The starting design was an antibody Fv modelled against region 4 of sigma-70 from Mycoplasmatota. Every structure and binding outcome described here was computed, not measured.

Target: MNKDIKDIENREHLLELFDKFNSFLTQTQKQAFQLYFIEDLSYSEVANITATTRSGAYDSVNKAIKKLLDIEAKMQ

Starting design: VH: QVQLVQSGAEVKKPGASVKVSCKASGYTFTYTRMHWVRQAPGQGLEWMGRISLRFNGIKYAPRLQDRVTMTRDTSTSTVYMELSSLRSEDTAVYYCARQRNSGHQYFDYWGQGTTVTVSS VL: DVVMTQSPLSLPVTLGQPASISCKSSQSLEDDYEPTRFNWFQQRPGQSPRRLIYEVSKRASGVPDRFSGSGSGTDFTLKISRVEAEDVGVYYCMQAKRHPHTFGQGTRLEIK

Predicted structure:
Amino acid sequence: MNKDIKDIENREHLLELFDKFNSFLTQTQKQAFQLYFIEDLSYSEVANITATTRSGAYDSVNKAIKKLLDIEAKMQ
Amino acid sequence: QVQLVQSGAEVKKPGASVKVSCKASGYTFTYTRMHWVRQAPGQGLEWMGRISLRFNGIKYAPRLQDRVTMTRDTSTSTVYMELSSLRSEDTAVYYCARQRNSGHQYFDYWGQGTTVTVSS
Amino acid sequence: DVVMTQSPLSLPVTLGQPASISCKSSQSLEDDYEPTRFNWFQQRPGQSPRRLIYEVSKRASGVPDRFSGSGSGTDFTLKISRVEAEDVGVYYCMQAKRHPHTFGQGTRLEIK
């Protein structure tokens, strides 16, 4: 059963977009994405490092995701 | 099928270094993180650190950060953990354990373990 | 560091009877924006650990449904509805909300 590979591929595409397009993110969005996805921090840990709230960290990560997906959609 | 195959047992003297390998197969190596966890005889599990295999992002346990080095070789799908300045307290079984890059699914597969014995 | 405290540390159980293992964290593992990063592992004698439960209550692939996990905040529980001989081993909880990731000290389950 290739469940692990399928799950990884879905997430890996988002990380691939970050590799290609992180320069289009704000510094806050880039940092939040890196801390959460690349460094595997919890939102509490991201909030502590960035001196923000958990909801602010969550919002920044989701904005980064949305911007990366929007860029991909425009290029297709 | 996913497999994590570790290098063989090591016997070392205090002050030496040891480098343990973990070879992965059956999945896309760079889509995961590899963690190292050790277990001293008759004791519990201690997280040592991890390496992100796509991004080469490294995080070490603070207690070990001065002595541990983790590296990867993507061409051979192998992760290495090196522990320097060995002490008798470092006698343990060392495990590699897989995590997916973008999930909260920790240690879904473990290597078979590598026994490191530090004795004078 | 987040301290994970298991009880009991030794758990003799009669075959076919239920077993319950408690794990308490020194700080809350809850987060409103993501599933709780809490896991249970089983280590049978002479073997590597294997994952039983992730995200508090989700069974890993291949884990029998007699294993269940529950809890929230600082208090978590692993239950085995009917203990079988193959369940002998040591059970560890682990949190991954904070670095370093930390394990409970282990609960040794034995058949009496």
């Amino acid at each position: 059963m290739n469940k692990d590979i399928k799950d990884i591929e879905n997430r890996e595409h988002l990380l691939e977009l970050f590799d290609k397009f992180n320069s289009f993110l704000t510094q806050t969005q880039k940092q939040a994405f890196q801390l959460y996805f690349i460094e595997d921090l919890s939102y509490s840990e991201v909030a502590n490092i960035t001196a923000t709230t958990r909801s602010g960290a969550y919002d920044s990560v989701n904005k980064a995701i949305k911007k990366l997906l929007d860029i991909e959609a425009k290029m297709q | 099928q996913v497999q994590l195959v570790q290098s063989g047992a090591e016997v070392k003297k205090p002050g030496a270094s040891v480098k343990v390998s973990c070879k992965a197969s059956g999945y896309t190596f760079t889509y995961t993180r590899m963690h190292w966890v050790r277990q001293a005889p008759g004791q519990g599990l201690e997280w040592m650190g991890r390496i992100s295999l796509r991004f080469n992002g490294i995080k070490y346990a603070p207690r070990l950060q001065d002595r541990v080095t983790m590296t990867r070789d993507t061409s051979t799908s192998t992760v290495y953990m090196e522990l320097s300045s060995l002490r008798s307290e470092d006698t343990a079984v060392y495990y590699c354990a897989r995590q997916r890059n973008s999930g909260h699914q920790y240690f879904d597969y473990w290597g078979q373990g590598t026994t490191v014995t530090v004795s004078s | 560091d987040v301290v994970m405290t298991q009880s009991p540390l030794s758990l003799p159980v009669t075959l076919g009877q239920p077993a319950s293992i408690s794990c308490k964290s020194s700080q809350s593992l809850e987060d409103d924006y993501e599933p709780t990063r809490f896991n249970w592992f089983q280590q049978r004698p002479g073997q590597s650990p294997r994952r039983l439960i992730y995200e508090v209550s989700k069974r890993a692939s291949g884990v029998p449904d007699r294993f269940s996990g529950s809890g929230s905040g600082t208090d978590f529980t692993l239950k085995i509805s009917r203990v079988e001989a193959e369940d002998v081993g040591v059970y560890y909880c682990m949190q991954a909300k904070r670095h370093p990731h930390t394990f409970g000290q282990g609960t040794r389950l034995e058949i009496k």

Residues were numbered sequentially along each chain, not by an antibody scheme. The Fv sat over a short target loop and its flanking helices. Target Asp40, in that loop, was held by VH Arg33, Gln99 and Tyr106 and by VL Arg37. On one side, VH covered a helix bearing target Glu12, Leu15 and Asp19. On the other, VL reached target Tyr43, Glu45 and Tyr58.

## Step 1: VL Arg98Gln

VL Arg98Gln was predicted to be harmless, and the start remained the running best. The CDR-L3 arginine had only grazed target Ser44, Glu45 and Asn48, and glutamine just brushed Glu45, so there was probably little to lose.

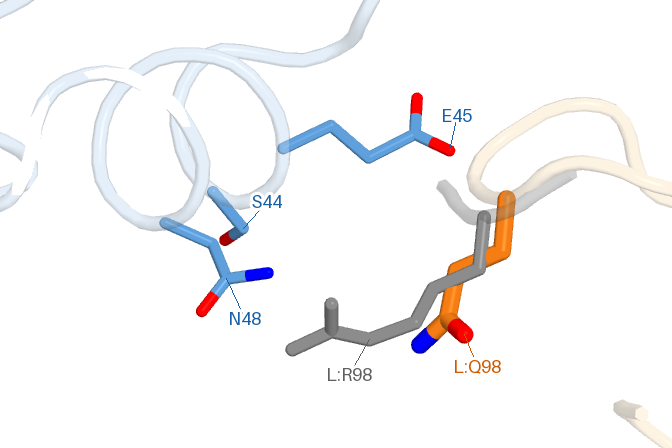
VL Arg98Gln, with the old side chain gray, the new one orange, and target Ser44, Glu45 and Asn48 blue. In every panel, a dashed line is a polar contact in that particular model; the text goes by what most predictions agree on, which may be fewer bonds.

## Step 2: VH Tyr31Arg

VH Tyr31Arg came out ahead in the prediction and became the running best. In CDR-H1, tyrosine had rested against target Ile8 and Glu12, whereas arginine kept only Glu12. Elsewhere, VL Tyr54 gained a hydrogen bond to target Asp4. A positive charge plausibly suited this acidic helix better than a neutral ring.

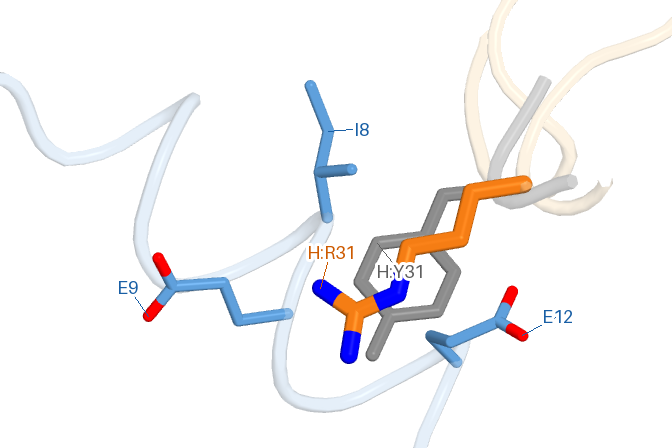
VH Tyr31Arg beside target Ile8, Glu9 and Glu12.

## Step 3: VL Tyr33Val

With VL Tyr33Val, predicted binding was weaker, and the swap was dropped. The CDR-L1 tyrosine had spread across target Tyr43, Arg54, Ser55 and Tyr58. Valine reached only the target tyrosines, suggesting that a short branched side chain could not cover this broad patch.

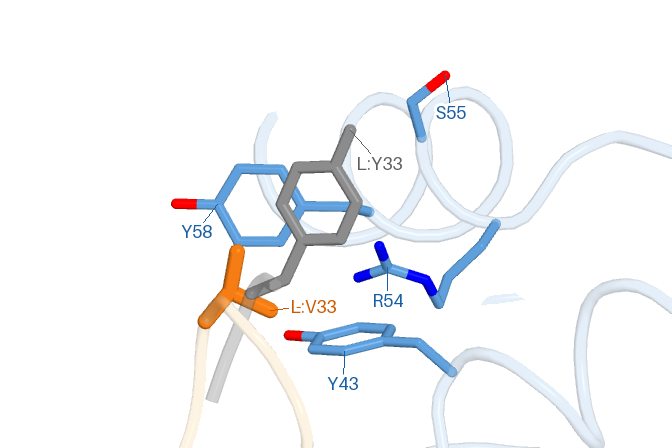
VL Tyr33Val among target Tyr43, Arg54, Ser55 and Tyr58.

## Step 4: VH Arg33Phe

The predicted effect of VH Arg33Phe was neutral, so the running best stood. Phenylalanine in CDR-H1 still lay against target Asp40, but lacked arginine's salt bridge to it and hydrogen bond to the target Phe37 backbone. Those polar links seemed dispensable while a bulky side chain remained.

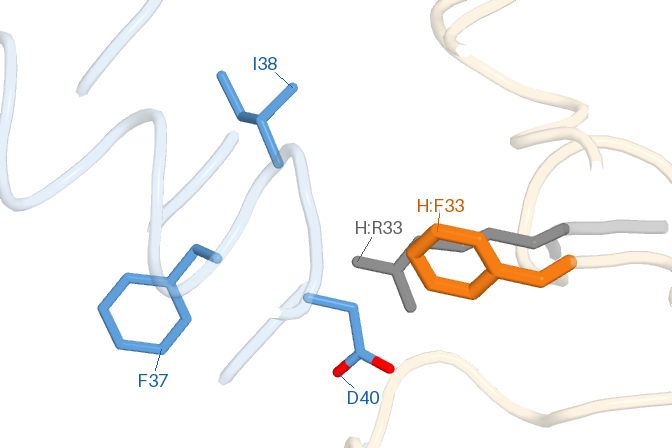
VH Arg33Phe near target Phe37, Ile38 and Asp40.

## Step 5: VH Phe55Tyr

VH Phe55Tyr was predicted to improve binding and was carried forward. The CDR-H2 ring stayed against target Leu15 and Ile38, while the added hydroxyl hydrogen-bonded to target Asp19. Tyrosine apparently matched a hydrophobic patch with an acid at its edge.

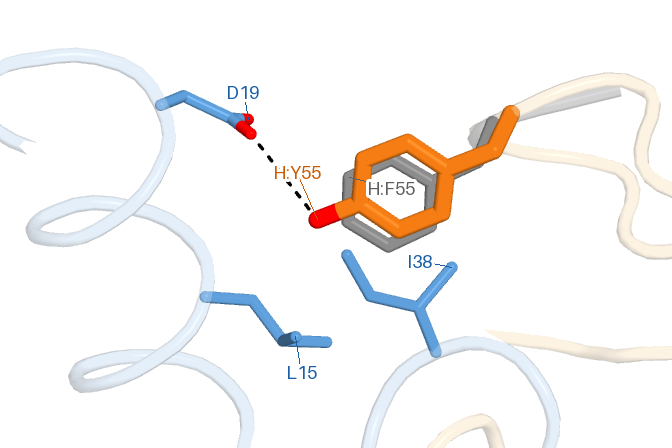
VH Phe55Tyr with target Leu15, Asp19 and Ile38.

## Step 6: VH Arg31Lys

VH Arg31Lys came out about level in the prediction and was not kept. In the running best, arginine touched target Glu12 and now also formed a salt bridge with Glu16. Lysine retained only the Glu12 contact, which suggested that positive charge mattered more than that particular bridge.

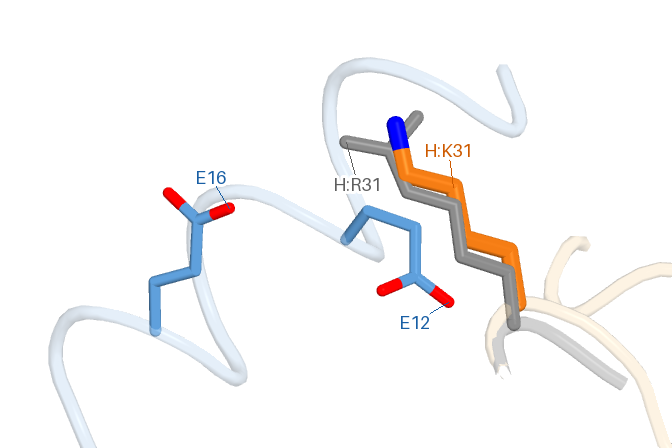
VH Arg31Lys beside target Glu12 and Glu16.

## Step 7: VH Arg31Tyr + VL Tyr33His

Predicted binding was far weaker with VH Arg31Tyr + VL Tyr33His, and both swaps were discarded. The VH swap removed the salt bridge to target Glu16. The VL histidine still met target Tyr43 and Tyr58 and hydrogen-bonded to Ser55, but no longer lay against Arg54. Lost charge and a smaller ring could both have contributed, and this step did not separate them.

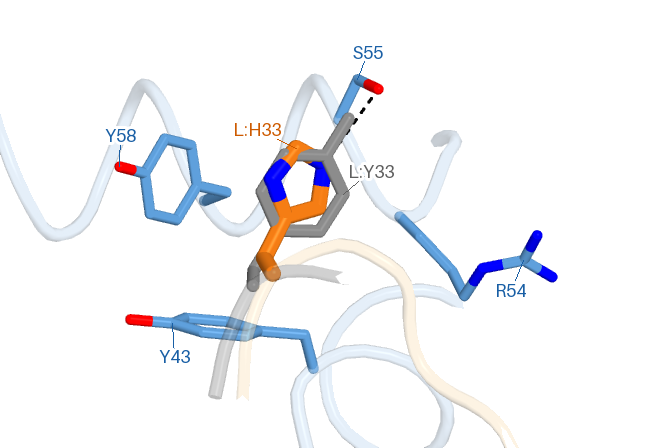
VL Tyr33His among target Tyr43, Arg54, Ser55 and Tyr58.

## Step 8: VH Ser102Gly

VH Ser102Gly was predicted to be harmless but did not displace the running best. The CDR-H3 serine had skimmed target Asp7, Ile8 and Arg11. Glycine hydrogen-bonded to Arg11 through its backbone, and a salt bridge to target Glu12 passed from VH Arg54 to VH Arg100. The serine hydroxyl appeared unnecessary.

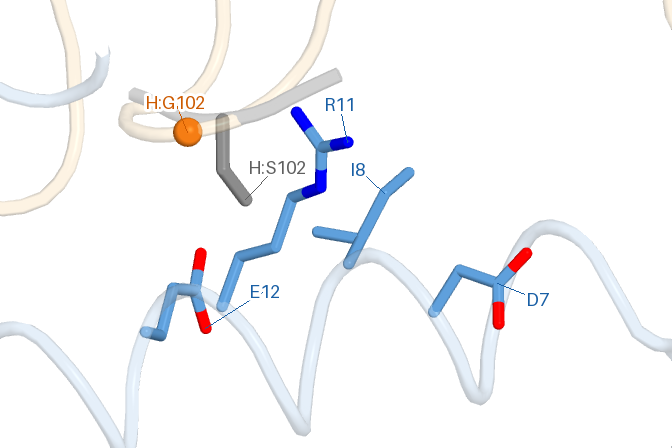
VH Ser102Gly near target Asp7, Ile8, Arg11 and Glu12.

## Step 9: VL Glu34Leu

The predicted effect of VL Glu34Leu was strongly negative, so glutamate stayed. From CDR-L1, it had hydrogen-bonded to target Tyr36 and leaned on Tyr43. Leucine's side chain cannot accept a hydrogen bond, which may explain the drop, but the variant could not be placed reliably and its contacts remained unknown.

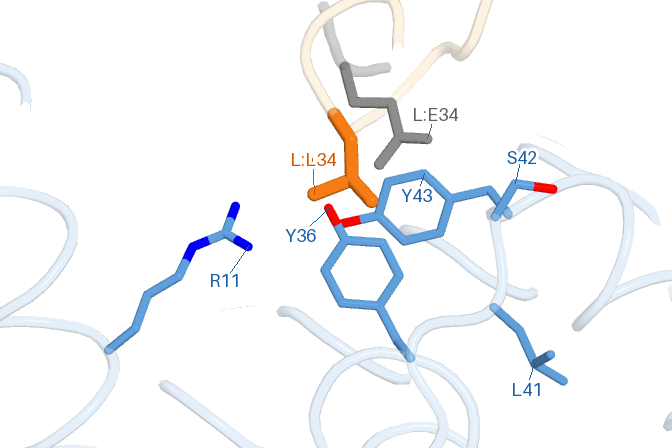
VL Glu34Leu, laid onto the earlier design's pose, near target Tyr36, Leu41, Ser42 and Tyr43.

## Step 10: VH Ser102Leu

VH Ser102Leu came out behind in the prediction and was set aside. Where serine had made glancing contact, leucine pressed against target Arg11, Leu15 and Phe37, with a backbone hydrogen bond to Arg11. Elsewhere, VL Asp31 lost contact with target Tyr43. The contacts did not readily explain the result, though leucine may have crowded a tight space.

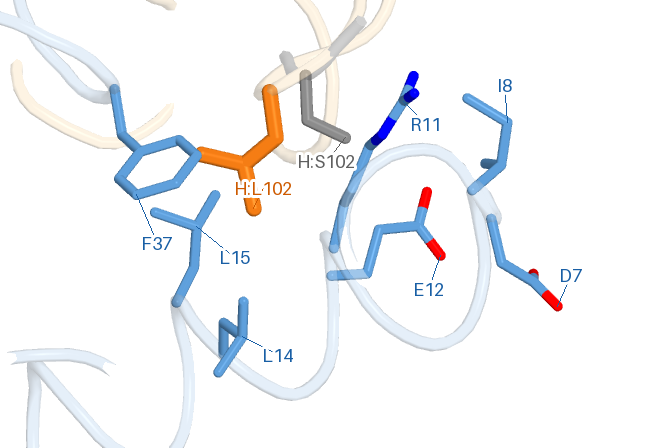
VH Ser102Leu with target residues including Arg11, Leu15 and Phe37.

## Step 11: VH Arg33Asp + VH Tyr55Lys

Together, VH Arg33Asp + VH Tyr55Lys were predicted to be very harmful, and neither was kept. Arginine had engaged target Asp40 and the backbone of Phe37 and Ile38, whereas aspartate found no lasting partner. Lysine gave up tyrosine's hold on target Leu15 and Asp19 and scarcely reached Ile38. Repulsion from Asp40 and loss of the ring were both plausible causes.

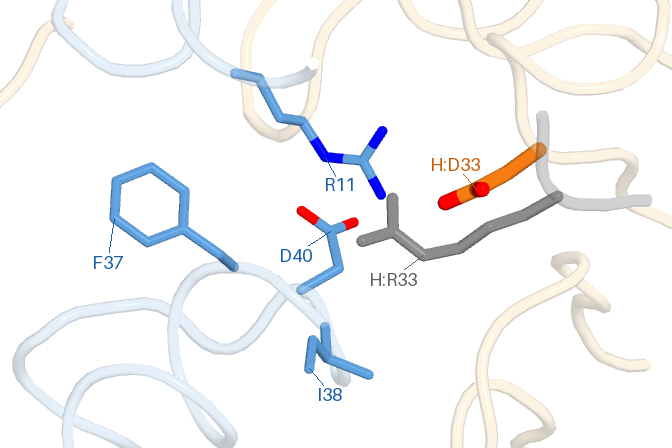
VH Arg33Asp near target Arg11, Phe37, Ile38 and Asp40.

## Step 12: VH Ser102Ala

VH Ser102Ala left predicted binding essentially unchanged, and serine stayed. Alanine settled against target Arg11, which serine had only brushed. Alongside glycine and leucine, this pointed to a position that tolerated small residues but not bulk.

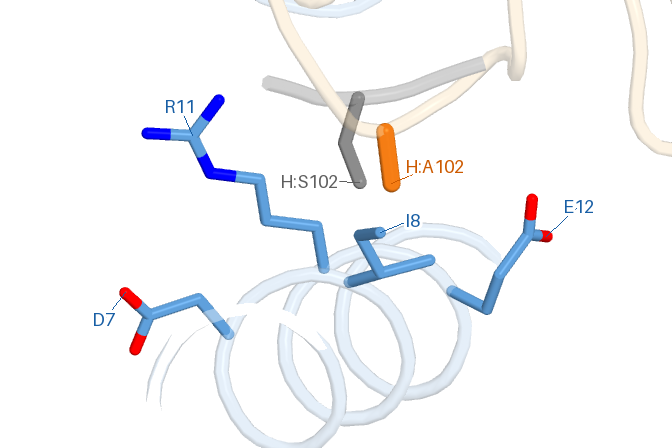
VH Ser102Ala beside target Asp7, Ile8, Arg11 and Glu12.

## Step 13: VH Tyr55Gly

VH Tyr55Gly was predicted to impair binding and was dropped. Without a side chain, the position lost its packing against target Leu15 and Ile38 and its hydrogen bond to Asp19. VH Asn101 also came away from Leu15, probably leaving the hydrophobic patch poorly covered.

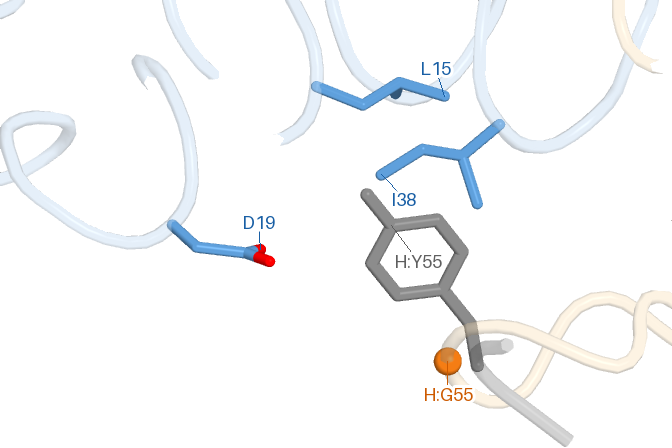
VH Tyr55Gly with target Leu15, Asp19 and Ile38.

## Step 14: VL Tyr33Glu

For VL Tyr33Glu, the predicted effect was negative, and tyrosine was retained. Glutamate formed a salt bridge with target Arg54 and still touched Tyr58, but lost the ring's contact with Tyr43 and Ser55. A complementary charge apparently could not replace broad aromatic coverage.

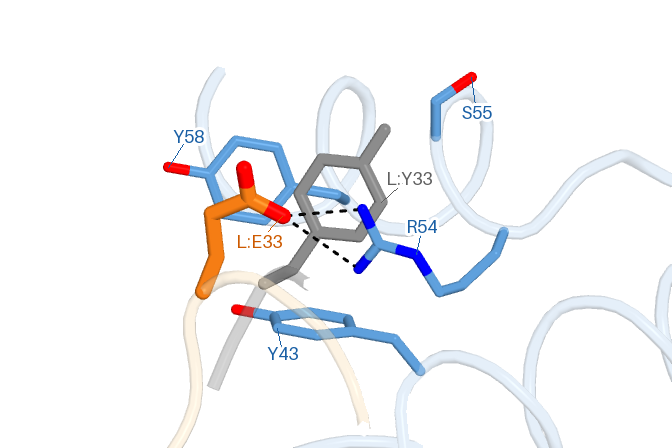
VL Tyr33Glu among target Tyr43, Arg54, Ser55 and Tyr58.

## Step 15: VH Arg31Tyr

On its own, VH Arg31Tyr came out behind in the prediction, so arginine stayed. Tyrosine kept contact with target Glu12 but lost the Glu16 salt bridge, and VL Tyr54 let go of target Asp4. This again suggested a preference for positive charge. The drop was smaller than in step 7, implying that VL Tyr33His had added to the cost there.

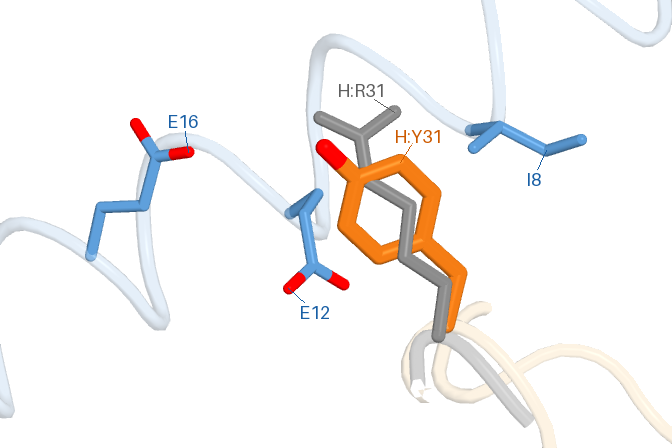
VH Arg31Tyr beside target Ile8, Glu12 and Glu16.

## Step 16: VH Gly57Val + VL Arg98Tyr

Predicted binding was stronger with VH Gly57Val + VL Arg98Tyr, and both entered the running best. In CDR-H2, glycine had made no consistent contact, while valine reached target Ile38 and Glu39. The VL tyrosine lay against target Glu45, which arginine had only grazed, and VL Lys97 gained a hydrogen bond to target Ser44. Added packing probably helped, but neither swap was tested alone.

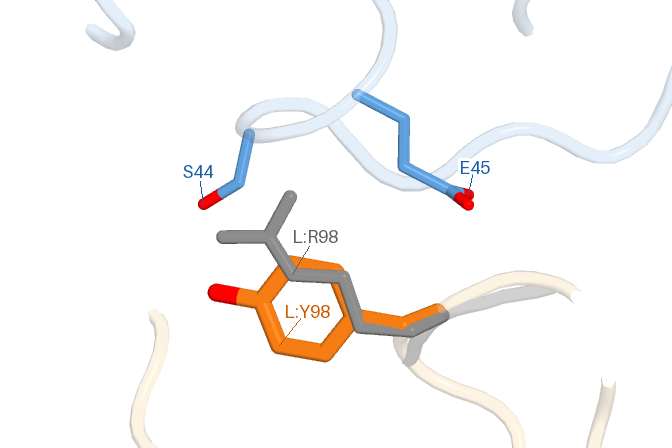
VL Arg98Tyr near target Ser44 and Glu45.

## Step 17: VH Gln99Arg + VL Asp31Arg

VH Gln99Arg + VL Asp31Arg came out far behind in the prediction and were discarded. In CDR-H3, arginine replaced glutamine's hydrogen bond to target Asp40 with a salt bridge, but brought its charge close to target Arg11. In CDR-L1, contact shifted from target Tyr43 to Ser42. Repulsion from Arg11, the VL charge reversal or both may have been responsible.

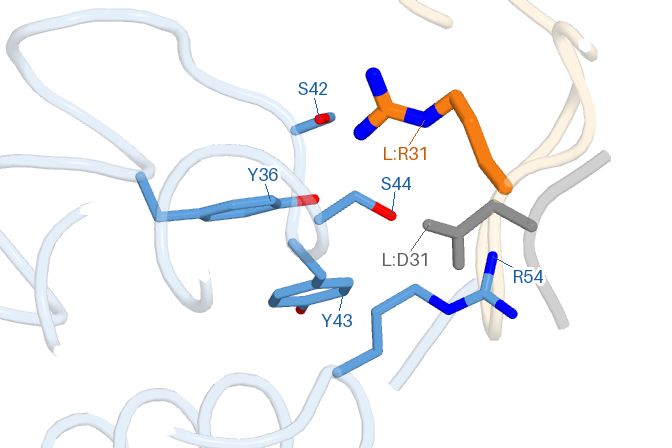
VL Asp31Arg with target Tyr36, Ser42, Tyr43, Ser44 and Arg54.

## The final design

The best design overall came from step 16 and carried VH Tyr31Arg + VH Phe55Tyr + VH Gly57Val + VL Arg98Tyr. Its predicted binding was far stronger than that of the start, and its interface was modelled with confidence.

Final design: VH: QVQLVQSGAEVKKPGASVKVSCKASGYTFTRTRMHWVRQAPGQGLEWMGRISLRYNVIKYAPRLQDRVTMTRDTSTSTVYMELSSLRSEDTAVYYCARQRNSGHQYFDYWGQGTTVTVSS VL: DVVMTQSPLSLPVTLGQPASISCKSSQSLEDDYEPTRFNWFQQRPGQSPRRLIYEVSKRASGVPDRFSGSGSGTDFTLKISRVEAEDVGVYYCMQAKYHPHTFGQGTRLEIK

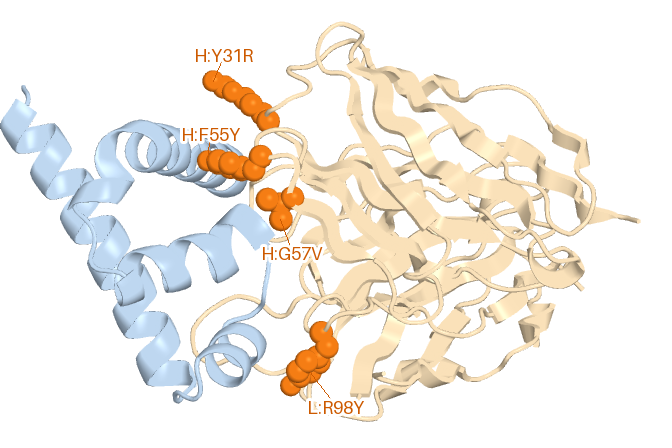
The final complex, with the target pale blue, the binder pale orange, and side chains that differ from the start as orange spheres.

## What the predictions favored

Along the target's acidic helix, the predictions favored arginine or lysine at VH 31, near target Glu12 and Glu16. They favored tyrosine at VH 55, covering target Leu15 and Ile38 while hydrogen-bonding to Asp19. VH 102, facing target Arg11, did best when small, as glycine, alanine or serine.

Target Asp40 stayed enclosed by VH Arg33, Gln99 and Tyr106 and VL Arg37, although the last two were never varied. VH 33 accepted phenylalanine as well as arginine. On either side, VH Val57 and VL Tyr98 were favored as a pair. In CDR-L1, the predictions preferred tyrosine at VL 33, spanning target Tyr43, Arg54, Ser55 and Tyr58, and glutamate at VL 34, hydrogen-bonded to target Tyr36.

The predictions argued against removing the rings at VH 55 and VL 33, and against leucine at VH 102 or VL 34. Aspartate at VH 33, lysine at VH 55 and arginine at VH 99 or VL 31 were suspect, though each was seen only in a paired swap. Extra contact or a new salt bridge was not enough by itself: the favored side chains also suited the space and charges around them.